The target was an acyl carrier protein from Actinomycetes, a member of the family of small proteins that carry intermediates in fatty acid and polyketide synthesis. The binder was a 126-residue nanobody, numbered sequentially along its chain.

Target sequence: MSTDTIEAVRGVVAQHAALERDPATLAPDDDLFDAGMTSHRSVNLMMALEEELDVEFPDSALTRETFTSLRSIATAVDQVRG

Starting nanobody: QVQLVESGGGSVQAGGSLRLSCAASGNTFSVIAMGWFRQAPGKEREGVAALILQAGRAYYADSVKGRFTVSLDNAKNTVYLQMNSLKPEDTALYYCAAAEPMYGNLTSNPEQYDYWGQGTQVTVSA

Here is the predicted structure of the unmutated complex.
């Protein structure tokens, strides 16, 4: 997994997740729920990621763990791209 | 604060079709996902289908893929389960469920769901 995927995810989060904190200030492992992630926001982010990155997430990927950090989202994106 | 009422169950011969309905009322804005589960006598409750309402995204158990379809009528706050090509193994009490959080395995984890209906019986005879 490359930092390119983490940075692509950061861009989508910045445009679509409406977090309370500037995504440019988030470390890859920072907890997004501490930064204002919610279930509704994670559904919006999921849809934006699928559109922007041309992926489709399986049921097993739609977990709190997936949406906990930029890294965990990026890991899920890379897994579905394979 | 969410009430779920299932309908549409009944008896049908193998190969036949039924459509189940689940009408939701109360504070439905907070619901992220709705799902269908089933339980045959002596067996554990198992997930059948789930729908993420905002995304329109459906998930199915492998045993029903291609035969069952879940859908939403937003105007009626009603989720449907269209069941085609029914088999005797589909005989069960079918439950509608609703979840406020979207945290994983919507077709396999009944503990994910906060609200449950009373169930509607589906019987498929050979």
């Amino acid at each position: 997994m490359s930092t390119d995927t983490i940075e692509a995810v950061r861009g989508v989060v910045a445009q679509h997740a409406a977090l309370e904190r500037d995504p440019a200030t988030l470390a890859p492992d920072d907890d997004l729920f501490d930064a204002g992630m919610t279930s509704h926001r994670s559904v919006n982010l999921m849809m934006a990621l699928e559109e922007e990155l041309d992926v489709e997430f399986p049921d097993s990927a739609l977990t709190r763990e997936t949406f906990t950090s930029l890294r965990s989202i990026a890991t899920a994106v890379d897994q579905v791209r394979g | 604060q969410v009430q779920l009422v299932e309908s549409g169950g009944g008896s049908v011969q193998a190969g036949g079709s039924l459509r189940l309905s689940c009408a939701a009322s109360g504070n439905t804005f907070s619901v992220i996902a709705m799902g269908w589960f089933r339980q045959a006598p002596g067996k554990e409750r198992e997930g059948v289908a789930a729908l993420i309402l905002q995304a329109g995204r459906a998930y199915y158990a492998d045993s029903v893929k291609g035969r069952f379809t879940v859908s939403l009528d937003n105007a009626k706050n009603t989720v449907y389960l269209q069941m085609n090509s029914l088999k005797p193994e589909d005989t069960a009490l079918y439950y509608c469920a609703a979840a406020e959080p979207m945290y994983g395995n919507l077709t396999s984890n009944p503990e994910q769901y906060d609200y449950w209906g009373q169930g509607t019986q589906v019987t498929v005879s050979a």

The target's site was mostly helical. It offered nonpolar surface at Val43, Met47, Phe67 and the loop residue Leu62, polar groups at Ser39, His40 and Asn44, and negative charges at Glu50 and Asp59. All structures and binding effects described here were computed, and however reasonable they seem, none was measured. Each variant was compared with its parent, the best design up to that point, and all mutations were in the binder.

## Variant 1: A55Y/G104K

A55Y/G104K lowered predicted affinity. In the parent, Ala55 in CDR2 rested against the target's Met47, and Gly104 in CDR3 formed a backbone hydrogen bond with the target's Leu62. The variant could not be placed reliably, so its contacts were unknown. Either larger side chain might have crowded the interface.

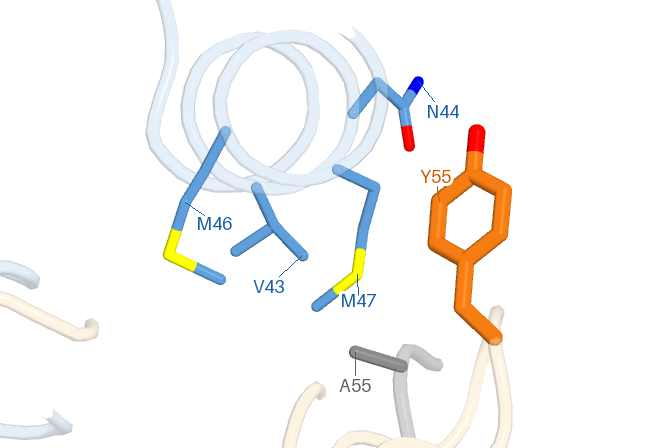
A55Y beside target Val43 and Met47, with the old side chain gray, the new one orange and target residues blue. These views use one predicted model apiece and draw its polar contacts as dashes; the text goes by what most predictions agree on, which may be fewer bonds.

## Variant 2: R57N/Y103W/L106K

R57N/Y103W/L106K was a poorer predicted binder, with no dependable pose. Arg57 had formed a salt bridge with target Glu50, which neutral asparagine cannot do. Tryptophan also removed the hydroxyl of Tyr103, a residue hydrogen-bonded to target Ser39, while lysine replaced Leu106, whose backbone bonded to target Asp59. The effects could not be separated.

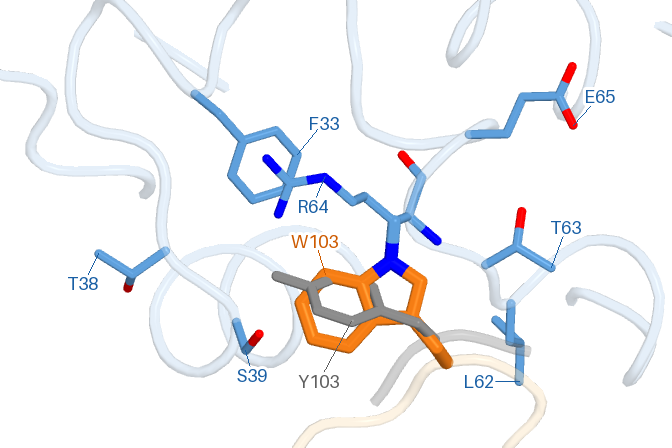
Y103W near target Phe33, Ser39 and Arg64.

## Variant 3: I52W

With I52W alone, the nanobody was less likely to bind, by the model. Ile52 had made a hydrophobic contact with target Val43, whereas the variant's position was uncertain. Tryptophan is also hydrophobic, so its bulk or shape was the likelier problem.

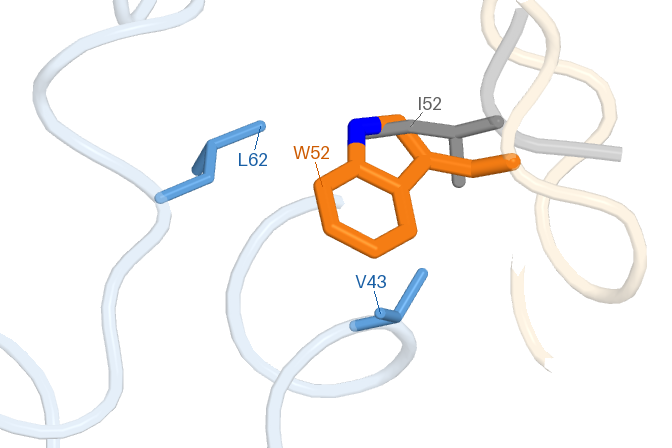
I52W with target Val43 and Leu62.

## Variant 4: A55P/G104Q/N105D

The predicted effect of A55P/G104Q/N105D was negative, and no clear binding mode emerged. Proline and glutamine restrict the backbone more than alanine and glycine do, which might have disturbed the contacts with target Met47 and Leu62. Asn105 had only grazed target Asp59 and Ser60.

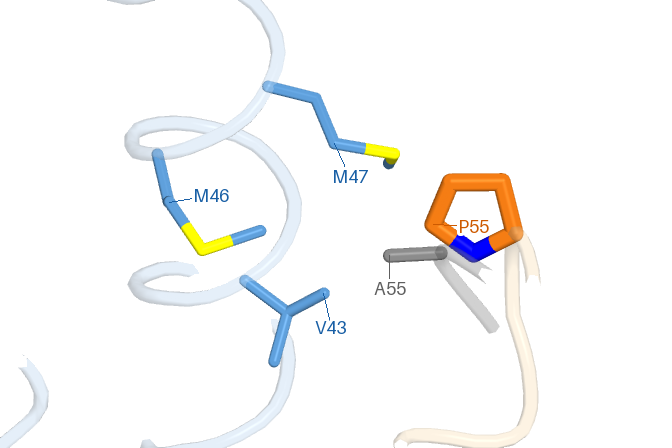
A55P, overlaid on the parent's pose, near target Val43, Met46 and Met47.

## Variant 5: M102S/G104L

M102S/G104L gave lower predicted affinity. Met102 had nestled against the target's Val43, Leu62 and Phe67, a nonpolar patch that small, polar serine would cover poorly. With no trustworthy pose, however, the loss of Gly104 was an equally possible cause.

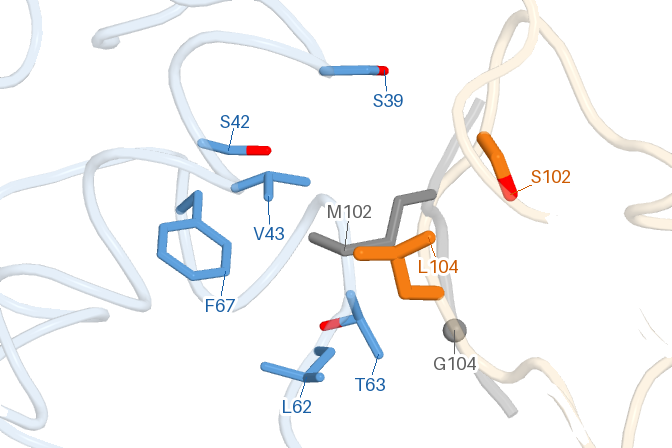
M102S/G104L with target Val43, Leu62 and Phe67.

## Variant 6: F29L

F29L left predicted affinity about the same, and the parent was retained. Phe29 in CDR1 had only brushed target His40, and leucine made no persistent contact, suggesting that the ring contributed little.

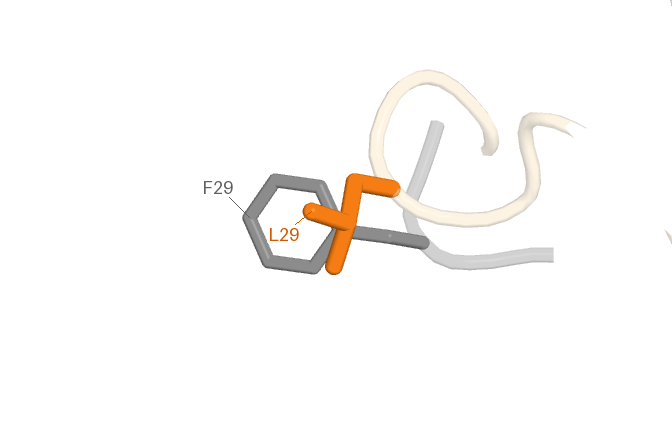
F29L, with no target residue near enough to draw.

## Variant 7: A55L/L106S/T107Q

A55L/L106S/T107Q was less likely to bind, by the model, and could not be positioned with confidence. Leu106 and Thr107 had both bonded to target Asp59 through their backbones, and Thr107 through its side chain too. The mutations might have upset this arrangement or added too much bulk beside target Met47.

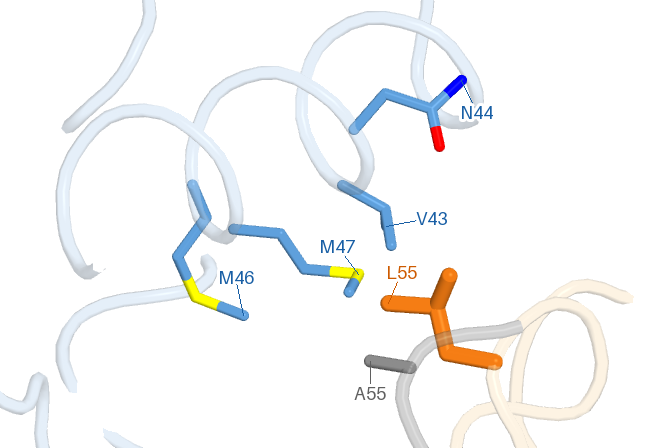
A55L near target Val43, Met46 and Met47.

## Variant 8: Y103L

Y103L raised predicted affinity and became the parent. Tyr103 had lain against target Phe33 and Arg64 and hydrogen-bonded to Ser39, while leucine merely skimmed target Leu62 and Thr63. The binder's Thr107 also lost its backbone bond to Asp59. These losses did not explain the gain, although a smaller residue might have let CDR3 settle more comfortably.

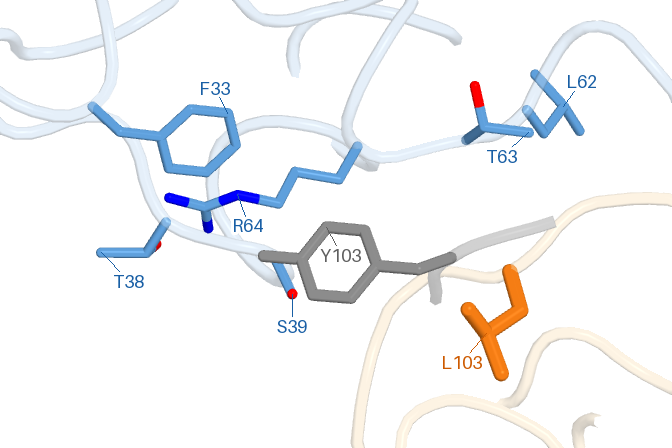
Y103L with target Phe33, Ser39, Leu62 and Arg64.

## Variant 9: I32D/M102Q/G104N

The predicted effect was negative for I32D/M102Q/G104N, whose pose was unresolved. Ile32 had leaned on target Ser39 and His40, and Met102 on the nonpolar patch. Burying charged or polar replacements costs them favorable interactions with water, a plausible penalty here, although Gly104 had changed as well.

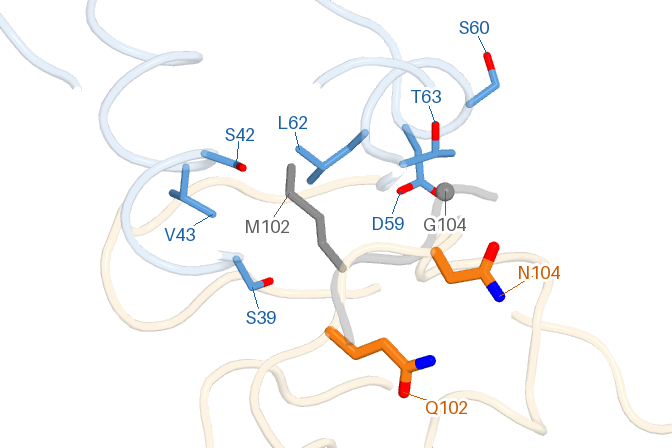
M102Q/G104N near target Ser39, Val43 and Leu62.

## Variant 10: L103P

L103P was a better predicted binder and was carried forward. Proline only grazed target Leu62. Elsewhere, the binder's Ile32 gained contact with Val43, while Ala55 lost contact with Met47. Since both leucine and proline improved on tyrosine while touching little, loop shape probably mattered more than contact here, and proline might have stiffened CDR3 in a suitable conformation.

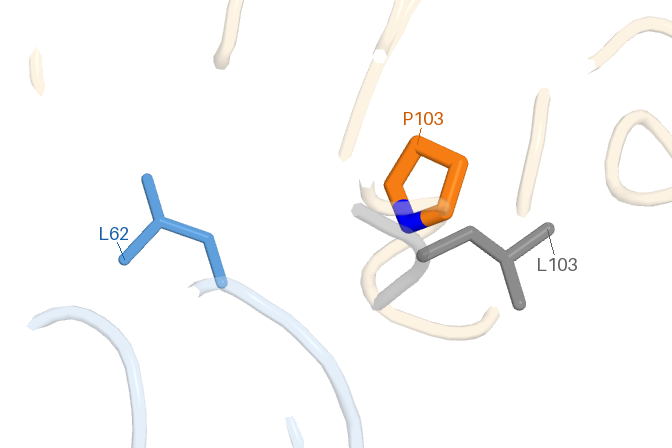
L103P beside target Leu62.

## Variant 11: I32L/G104E

Predicted affinity fell sharply with I32L/G104E, and no reliable complex was obtained. Leucine changed the branching of a side chain that had fitted against target Ser39, His40 and Val43. Glutamate added bulk and charge where Gly104 had met the target's Leu62 backbone. The latter was chemically more drastic, but neither was tested alone.

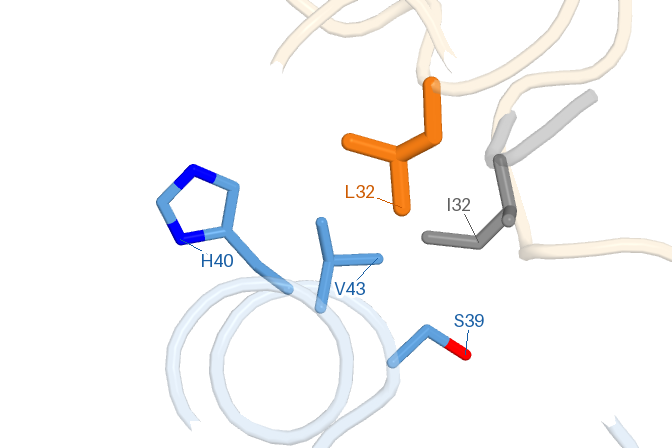
I32L with target Ser39, His40 and Val43.

## Variant 12: G104N/L106F

G104N/L106F was a much poorer predicted binder, again without a settled pose. Both original residues had bonded through their backbones, Gly104 to target Leu62 and Leu106 to target Asp59. Such bonds need close approach, which larger side chains might have prevented.

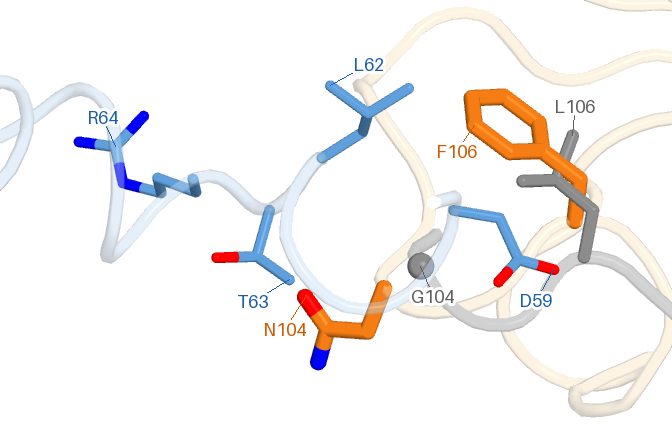
G104N/L106F near target Asp59, Leu62 and Thr63.

## Variant 13: A55W/R57W/N105Y

A55W/R57W/N105Y made binding far less likely, by the model. Large aromatics replaced Ala55 near target Met47, Arg57 opposite Glu50, and Asn105 against Asp59 and Ser60. The new contacts could not be determined, but crowding and loss of the salt bridge were both plausible causes.

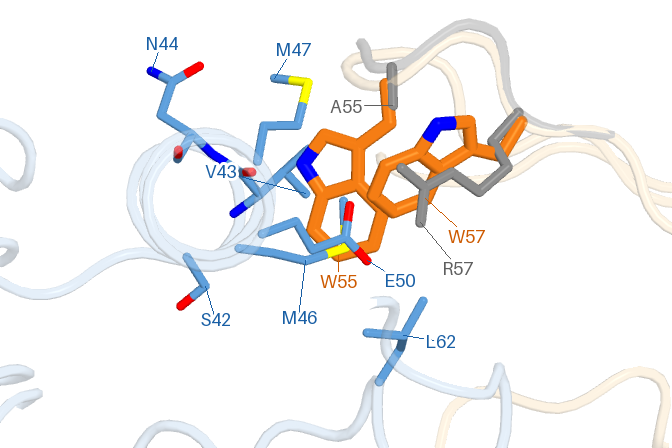
A55W/R57W, overlaid on the parent's pose, near target Met46, Met47 and Glu50.

## Variant 14: F29I/P101S/N105E

The predicted effect of F29I/P101S/N105E was positive, and it became the parent. Ile29 kept a backbone bond to target His40 that Phe29 had by then acquired, and Ser101, like proline, hardly met target Ser39. Glu105 still lay against target Ser60 but lacked asparagine's backbone bond to Asp59.

Elsewhere in the binder, Ala55 regained Met47, Glu100 formed a backbone bond to Ser39, and Leu106 settled against Asp59, while Ile32 lost Val43. The gain might therefore have come from a small repositioning of the loops.

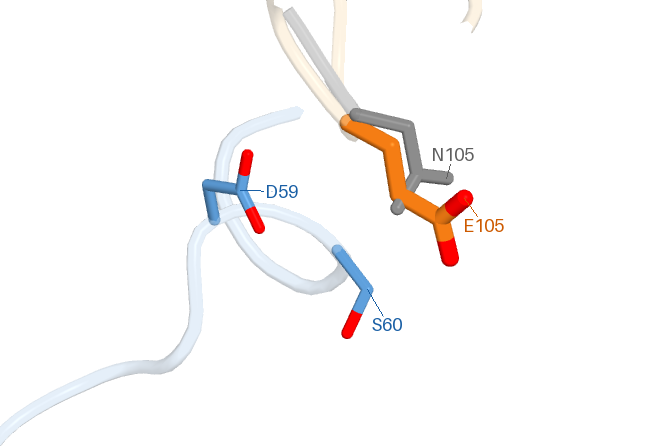
N105E beside target Asp59 and Ser60.

## Variant 15: I29F

The reversion I29F was neutral for predicted affinity, so Ile29 stayed. Both residues bonded to target His40 through the backbone, consistent with an indifference to side chain. This suggested that the preceding gain owed more to P101S, N105E or both.

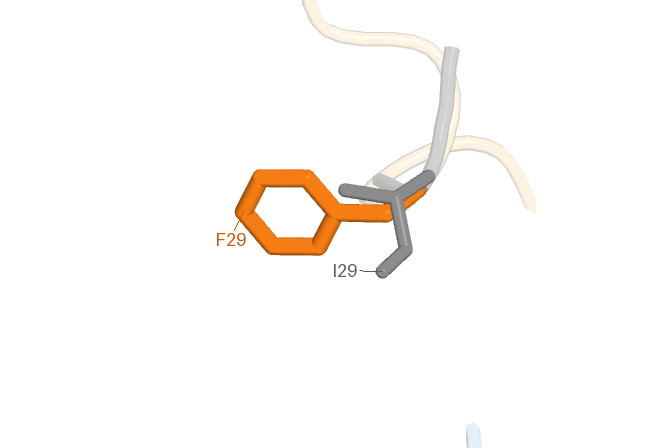
I29F, with no target residue within drawing range.

## Variant 16: M102L

M102L made no appreciable difference to predicted affinity and was not adopted. Leucine kept methionine's contacts with target Leu62, Thr63 and Phe67 but lost Ser42 and Val43. A similarly sized hydrophobic residue apparently served about as well.

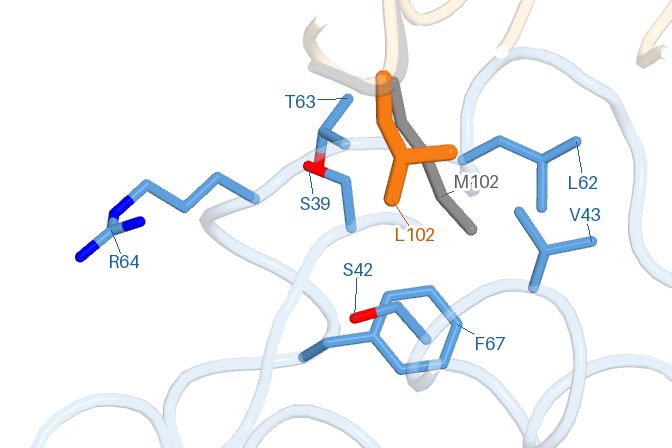
M102L with target Val43, Leu62, Thr63 and Phe67.

## Variant 17: A55G/G104S

A55G/G104S gave far lower predicted affinity and no convincing pose. Glycine removed the methyl group that had touched target Met47, and serine added a side chain at the backbone contact with target Leu62. At least one position thus seemed sensitive to even a small change.

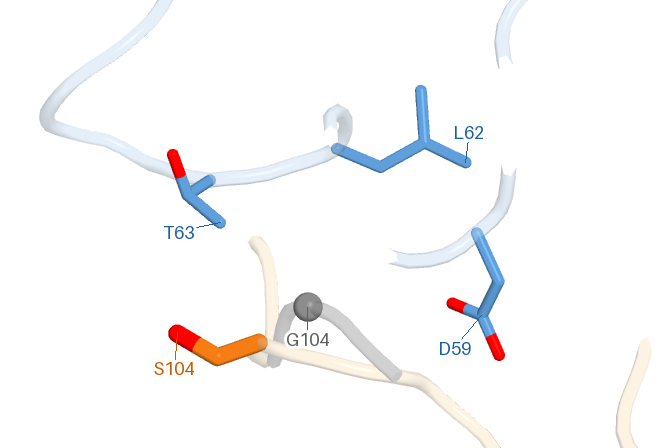
G104S near target Asp59, Leu62 and Thr63.

## Variant 18: M34V/M102L

M34V/M102L was more likely to bind, by the model, and replaced the parent. Neither methionine nor valine at CDR1 position 34 made lasting contact with the target. Leu102 now reached target Val43 as well as Leu62, Thr63 and Phe67. Because M102L alone had been neutral, Val34 probably helped indirectly, perhaps by altering the packing beneath the loops, either independently or together with Leu102.

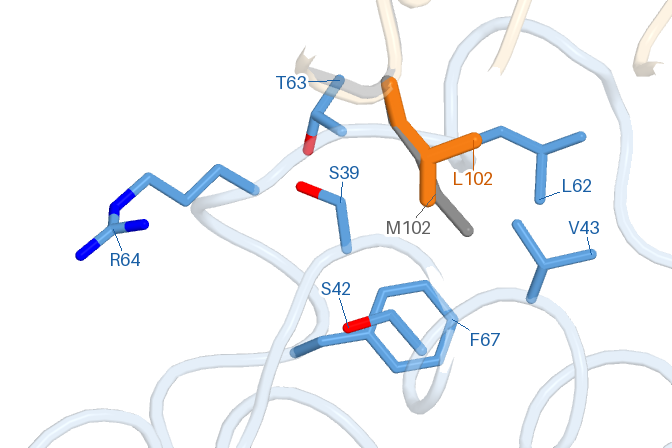
M102L among target Val43, Leu62, Thr63 and Phe67.

## Variant 19: A55S/Y59Q/L102R

The predicted effect of A55S/Y59Q/L102R was strongly negative, and the pose was indeterminate. Serine and glutamine replaced residues that had rested on target Met47 and Asp59, respectively. Arginine brought a charge to the position facing the nonpolar patch, a likely liability, though not one tested in isolation.

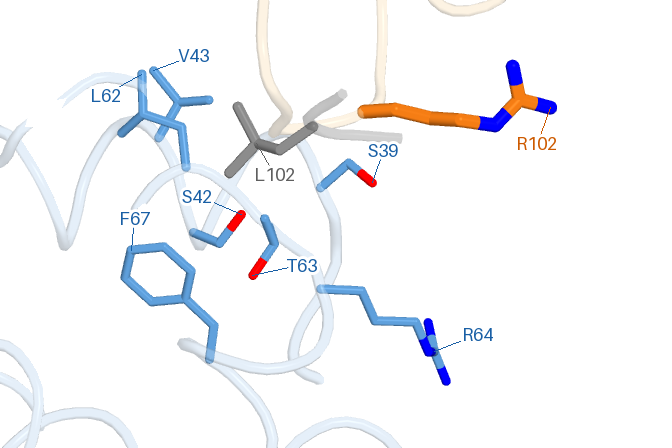
L102R near target Val43, Leu62 and Phe67.

## What the predictions favored

Variant 18 was the best design, carrying F29I/M34V/P101S/M102L/Y103P/N105E relative to the start. It was a far better predicted binder, although confidence in its modelled interface was only moderate.

Final nanobody: QVQLVESGGGSVQAGGSLRLSCAASGNTISVIAVGWFRQAPGKEREGVAALILQAGRAYYADSVKGRFTVSLDNAKNTVYLQMNSLKPEDTALYYCAAAESLPGELTSNPEQYDYWGQGTQVTVSA

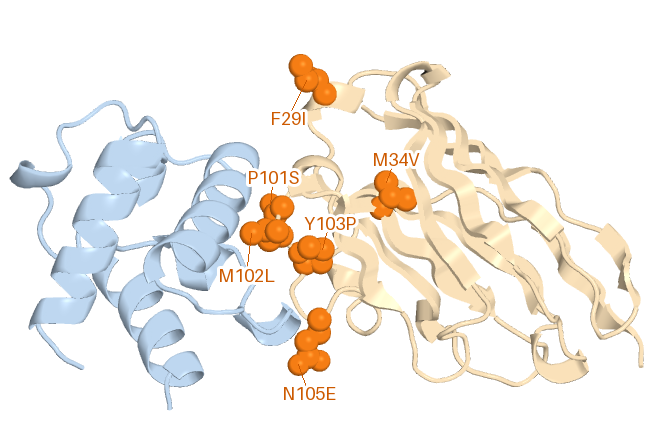
The final complex, with the target pale blue, the binder pale orange and side chains that differ from the start as orange spheres.

The predictions favored medium-sized hydrophobic side chains at the core of the interface: leucine or methionine at binder position 102 against the target's Val43, Leu62 and Phe67, Ile52 against Val43, and Ile32 against Ser39 and His40. Around them, the best design kept Ala55 beside target Met47, Gln54 hydrogen-bonded to His40 and Asn44, Arg57 paired with Glu50, and Tyr59 against Asp59.

CDR3 appeared to need a shape that presented its backbone to the target. In the final model, Glu100 bonded in this way to Ser39, Gly104 to Leu62, and Glu105 and Leu106 to Asp59. Proline was preferred at binder position 103, and valine at 34 when paired with Leu102.

The clearest thing to avoid was aromatic bulk at binder positions 52 and 103. Every variant that replaced Gly104, Ala55, Arg57, Ile32 or Leu106, or made position 102 polar, was also a poorer predicted binder. Those mutations always came with others, so the predictions favored avoiding them without establishing the cost of each.